Client: My target is a cystatin-type domain of kininogen from Atlantic salmon, Salmo salar. The site covers several beta strands, with a neighbouring helix and loops.

Target sequence: CDDKDVEAAVDLALVKYNQKLPYGNQLALYQILESSKAQNDSCTQYFVEFNSRVTDCPAGGDKVWRDCDYLPTGNKVPRPCKATVHMSETDKKVLAVFCDPVEAP

Starting minibinder, 90 residues: HNEAFLYFDLEALKGEKSPKLTMAYLIFLRSIIEMAREERTLKQILKFLNEYEKWLKKEFPKKEFQKLKKEIDSLKRLIRRKIAAIRRAQ

Backbone model:
Amino acid sequence: CDDKDVEAAVDLALVKYNQKLPYGNQLALYQILESSKAQNDSCTQYFVEFNSRVTDCPAGGDKVWRDCDYLPTGNKVPRPCKATVHMSETDKKVLAVFCDPVEAP
Amino acid sequence: HNEAFLYFDLEALKGEKSPKLTMAYLIFLRSIIEMAREERTLKQILKFLNEYEKWLKKEFPKKEFQKLKKEIDSLKRLIRRKIAAIRRAQ
């Protein structure tokens, strides 16, 4: 697996996170920190750790995170996120994604 | 300000019957539990683990399920310890 698959997994995770967010503002990717994978015969499960930042796009809006601007004031501390994404030739699913709006430990 | 938010797709997880990938999910959940700082998040994970355990018991052979159950029980103990620690700090 290469960096393109990891970036795709992070993108899918953030899209899902922002789609399900009940209120507040969307998060956008800041920095991918780590990744790993587990495989069986037909699919790959990616595990990713990344930081994100709060944007000016509201939860539930039509924009995707790539089109949102980081909020320019106040909190510039990146938010830690972890996700796991199932990827196969025919199927891509976000199984879990978690972001904590407080500073990383 | 934004609060911590956690999303699980339980139905997608039920689509995966590989014991190896299932164990990898549980190890991933441990990392989430370790990162979580709010009692609400920890309680959400505990509820998810209870539901997931019921499905795993039904779908996996007894021997394989017992290995998964050992990890699930370990995760539940960790969750309960962290909730207790959060309550003490308040």

Consultant: Every structure and outcome here is a computed estimate, not a measurement. The binder's strand pairs with a target strand, while its second helix lies across the sheet. Each round builds on the best design so far, and only improvements carry forward.

Client: Is L21T/A24L better, worse or a tie?

Consultant: A predicted tie. In the binder's second helix, L21 rests against target A38, Q39 and N40, whereas the smaller threonine only grazes N40. Binder position 24 touches target F47 either way.

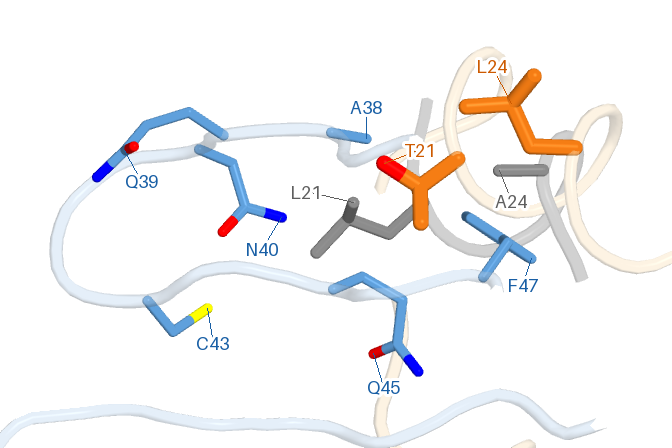
L21T/A24L near target A38, Q39, N40 and F47, with old side chains gray, new ones orange and target residues blue. Throughout, dashed lines are the polar contacts of just the one model drawn; the discussion ignores those that don't recur across predictions.

Client: How does binding shift, if at all, with Y7V?

Consultant: Slightly downward, in the prediction. Valine keeps this strand position's backbone hydrogen bond to target V97 and its contacts with target K16 and K20. Tyrosine's ring may cover those lysines more fully.

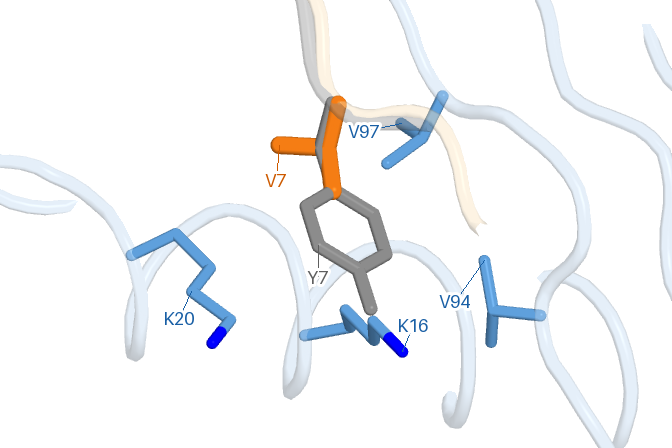
Y7V beside target K16, K20 and V97.

Client: Up, down or flat after D9M?

Consultant: Predicted binding is far down. D9, on the binder's strand, touches target L95 and hydrogen-bonds to its backbone. The methionine variant cannot be placed reliably, so contacts cannot explain the drop.

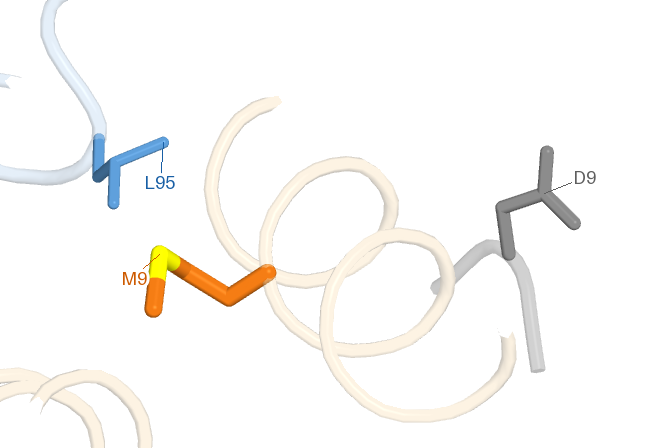
D9M near target L95, with the old binder overlaid on the new pose.

Client: How would you tag A24I?

Consultant: As a computed tie. Isoleucine meets target F47 just as alanine and leucine do, while binder L21 loses target A38, Q39 and N40. Extra bulk here seems to buy nothing.

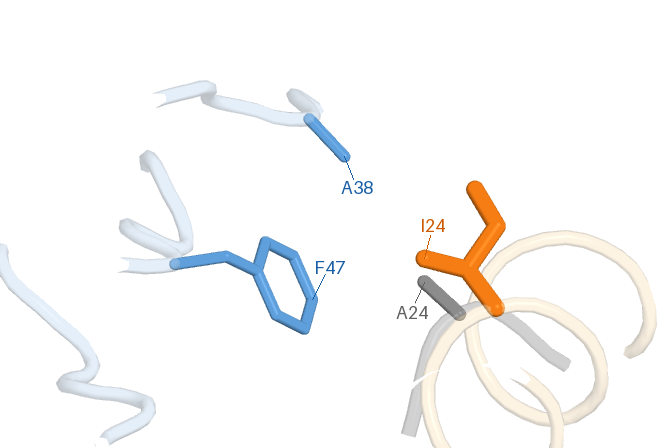
A24I beside target A38 and F47.

Client: Does F5V shift binding?

Consultant: No real shift is predicted. On the binder's strand, valine gives up the ring's contacts with target K20, L21 and P22. It keeps target Y17 and the backbone bond to C99, which may suffice.

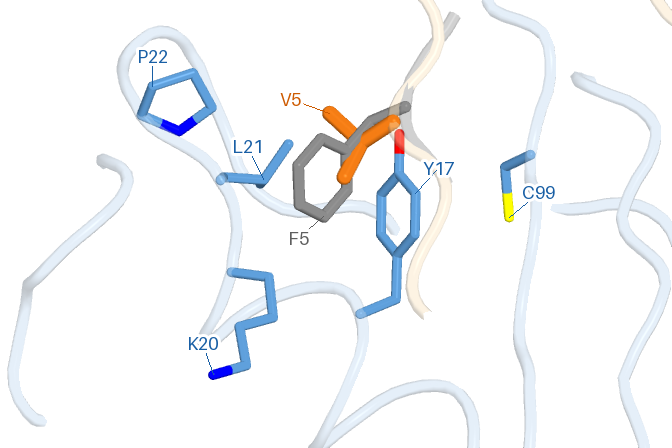
F5V among target Y17, K20, L21, P22 and C99.

Client: Which way does A4S/E11D go?

Consultant: Slightly down, as modelled. Binder loop position 4 keeps target F98 and trades D100 for P101. Position 11, in the binder's first helix, makes no lasting contact either way. Neither substitution can be blamed alone.

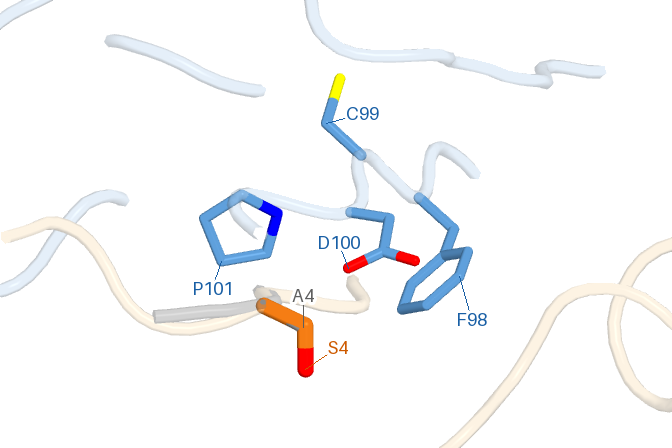
A4S near target F98, D100 and P101.

Client: Better, worse or tied with E3G/Y25F?

Consultant: Slightly better by prediction, so both carry forward. Glycine drops the binder loop's hydrogen bond to target Y23. In the second helix, phenylalanine touches target T84, replacing tyrosine's hydrogen bond to target Q45 and its contacts with F47 and L95. These changes don't readily explain the gain or show which substitution earns it.

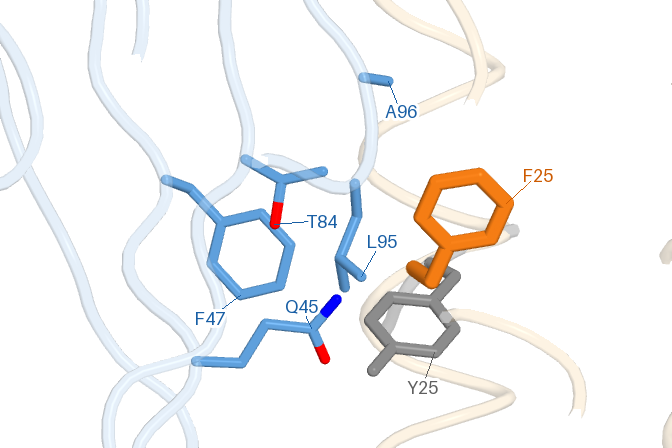
Y25F among target Q45, F47, T84 and L95.

Client: Is there any shift with A36V?

Consultant: Essentially none is expected. Valine in this binder loop settles against target F98, which alanine only brushes, but the closer contact brings no clear benefit.

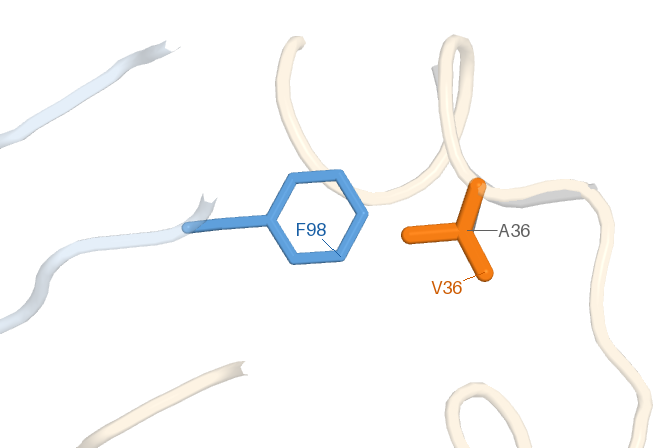
A36V beside target F98.

Client: Up, down or flat for A4Y?

Consultant: Flat, as computed. This loop residue leaves target F98 and D100 for L21, P22 and Y23, hydrogen-bonding to Y23. Binder F5 meanwhile loses target Y17, K20 and L21, so gains and losses may cancel.

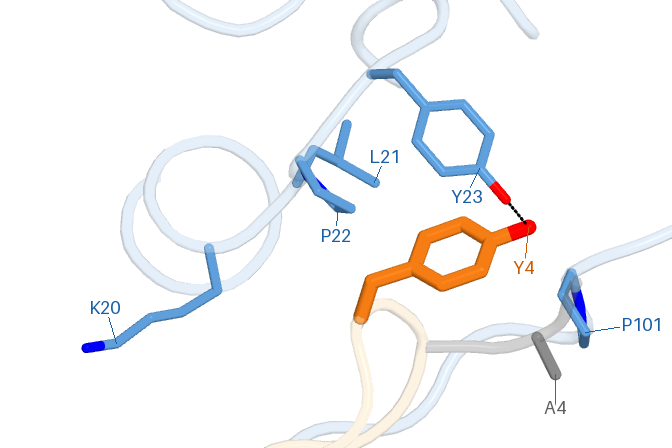
A4Y near target L21, P22 and Y23, with the old binder overlaid on the new pose.

Client: What is the verdict on F5Y?

Consultant: A predicted tie. The ring keeps its contacts, and the added hydroxyl bonds to the backbone of target K20. That bond may merely repay the cost of shedding water.

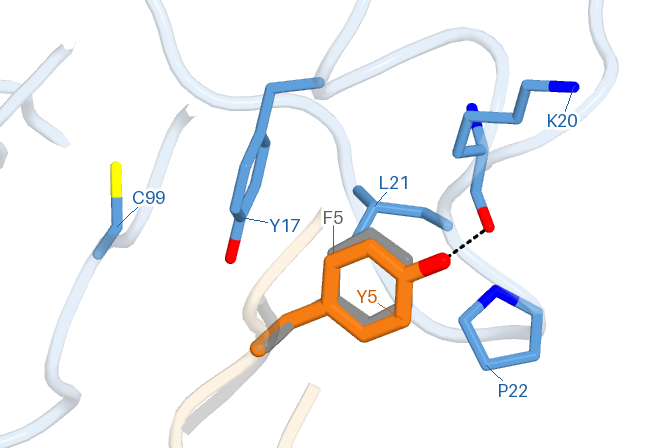
F5Y among target Y17, K20, L21 and P22.

Client: How does binding respond to A12W?

Consultant: It is predicted to fall. Alanine in the binder's first helix scarcely reaches target K93 and L95, while tryptophan presses against both and target H86. The added contact doesn't explain the loss, though the large ring may crowd this spot.

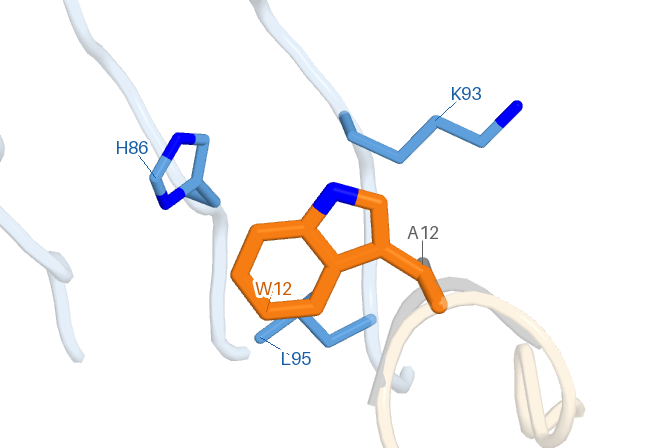
A12W beside target H86, K93 and L95.

Client: Which direction for F5V/E16W?

Consultant: Down, as modelled. Binder V5 retains only target Y17, losing even the backbone bond to C99. Binder loop residue 16 goes from skimming target N40, C43 and H86 to lying against Q45 and L95. F5V alone ties on the starting design, which suggests that tryptophan or the combination is responsible.

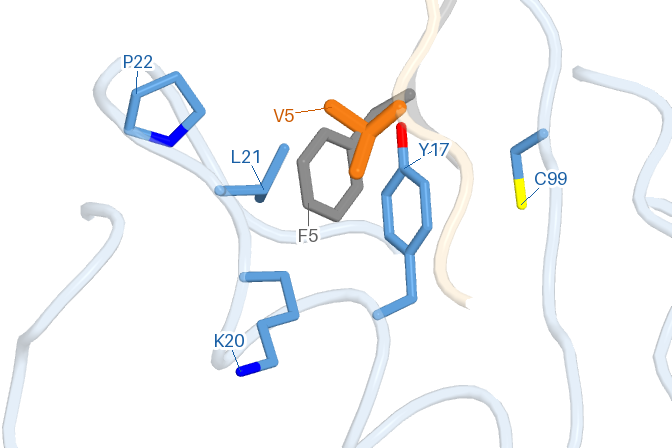
F5V near target Y17, P22 and C99.

Client: Is F8I better, worse or a tie?

Consultant: Better, by prediction, and it joins the best design so far. Phenylalanine on the binder's strand leans on target A96, while isoleucine only grazes L95 and A96. Binder F28 regains target A96. Beta-branched residues favor strands, so isoleucine may steady the pairing.

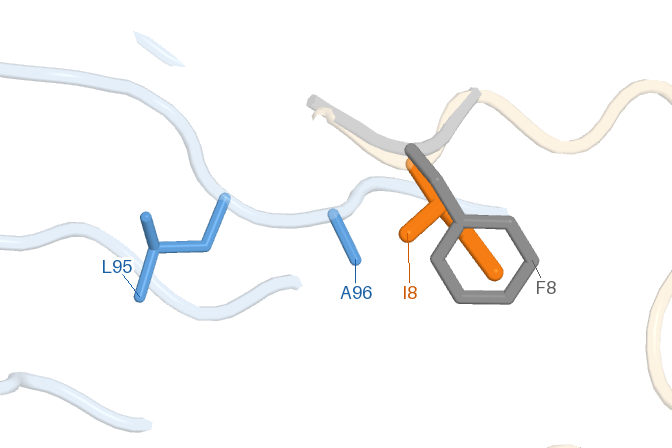
F8I beside target L95 and A96.

Client: Does L13F move binding?

Consultant: Not appreciably, in the prediction. In the binder's first helix, phenylalanine keeps target L95 and adds A96. Binder K20 and L21 lose target Q39, perhaps offsetting that.

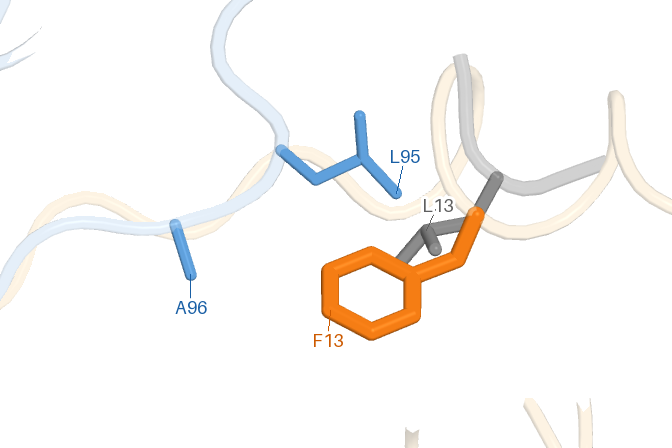
L13F beside target L95 and A96.

Client: Up, down or flat after I32V?

Consultant: Computed binding is flat. Both side chains reach target K82 and F98 from the second helix, so the extra carbon seems dispensable.

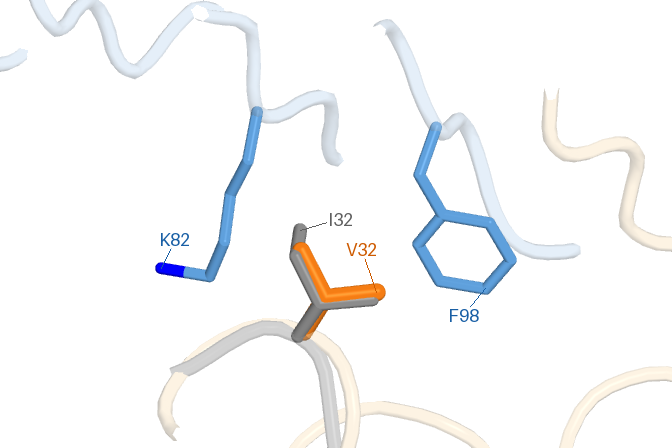
I32V beside target K82 and F98.

Client: How would you tag D9M on the best design so far?

Consultant: Far worse, as predicted. Methionine keeps the backbone bond to target L95 but lies against target K16, while binder Y7 loses its packing with target K16 and V97. Aspartate's charge may matter here: in some other variants it forms a salt bridge with target K16 or K93.

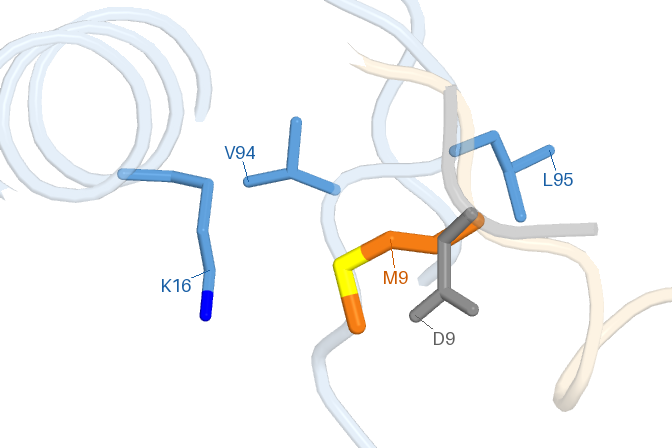
D9M among target K16, V94 and L95.

Client: How does binding shift, if at all, with F28A?

Consultant: Slightly upward by prediction, so it carries forward. From the second helix, phenylalanine spans target F47, K82, A83, T84 and A96, whereas alanine keeps just F47 and T84. The backbones of binder L21 and F25 gain hydrogen bonds to target Q45, suggesting that removing the ring lets the helix settle differently.

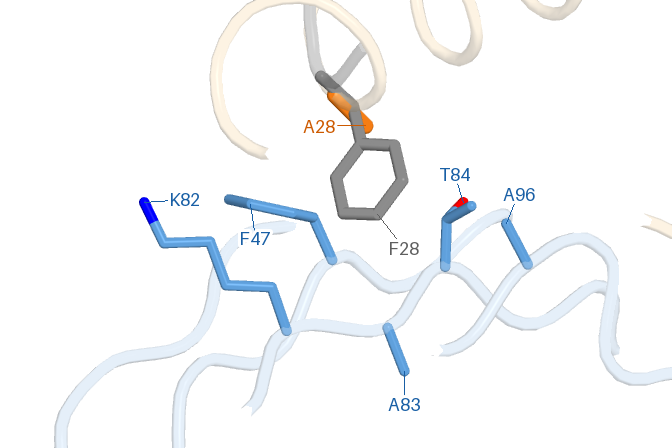
F28A among target F47, K82, A83, T84 and A96.

Client: Up, down or flat with A4I?

Consultant: Flat, as modelled. Isoleucine leaves target F98 and D100 for K20, while binder F5 loses target Y17, K20 and L21. As with tyrosine, a larger loop residue seems only to rearrange contacts.

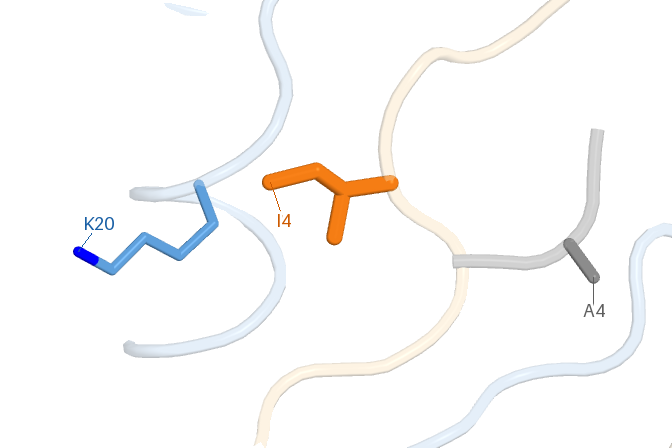
A4I near target K20, with the old binder overlaid on the new pose.

Client: Which design is best overall?

Consultant: The one carrying E3G/F8I/Y25F/F28A. Its predicted binding is far better than the starting design's, and its interface is modelled with confidence.

Its sequence: HNGAFLYIDLEALKGEKSPKLTMAFLIALRSIIEMAREERTLKQILKFLNEYEKWLKKEFPKKEFQKLKKEIDSLKRLIRRKIAAIRRAQ

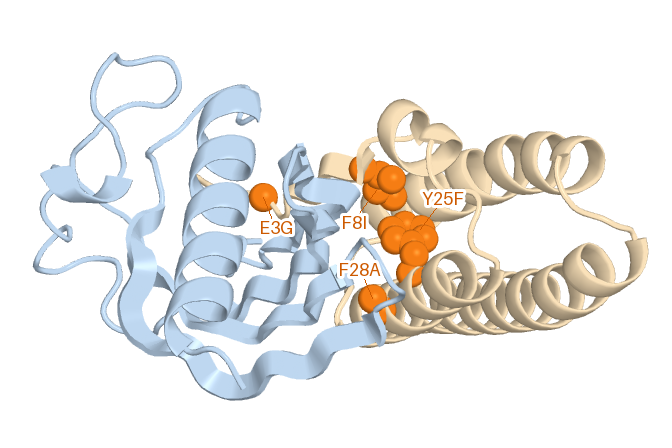
The final complex, with the target pale blue, the binder pale orange and side chains that differ from the start as orange spheres.

Client: What does this target want from a binder?

Consultant: The predictions favor a strand whose positions 5, 7 and 9 pair with the backbone of target C99, V97 and L95. Position 5 accepts phenylalanine, tyrosine or valine, position 7 slightly prefers tyrosine to valine, and position 8 does better with isoleucine than phenylalanine. Aspartate at 9 is the clearest residue to keep.

Across the sheet, the favored design surrounds target F98 with mostly nonpolar side chains: binder A4, L6, I32, M35, A36 and T41. Binder L13 and F25 cover target L95, and a small residue at 28 faces target F47 and T84. Polar links join binder S31 to target K82 and binder R37 to target D100.

The predictions argue against methionine at binder position 9, tryptophan at 12 and the F5V/E16W combination. Extra bulk at 4, 13, 24 or 36 brings no expected gain, so added contact alone is a poor guide for this target.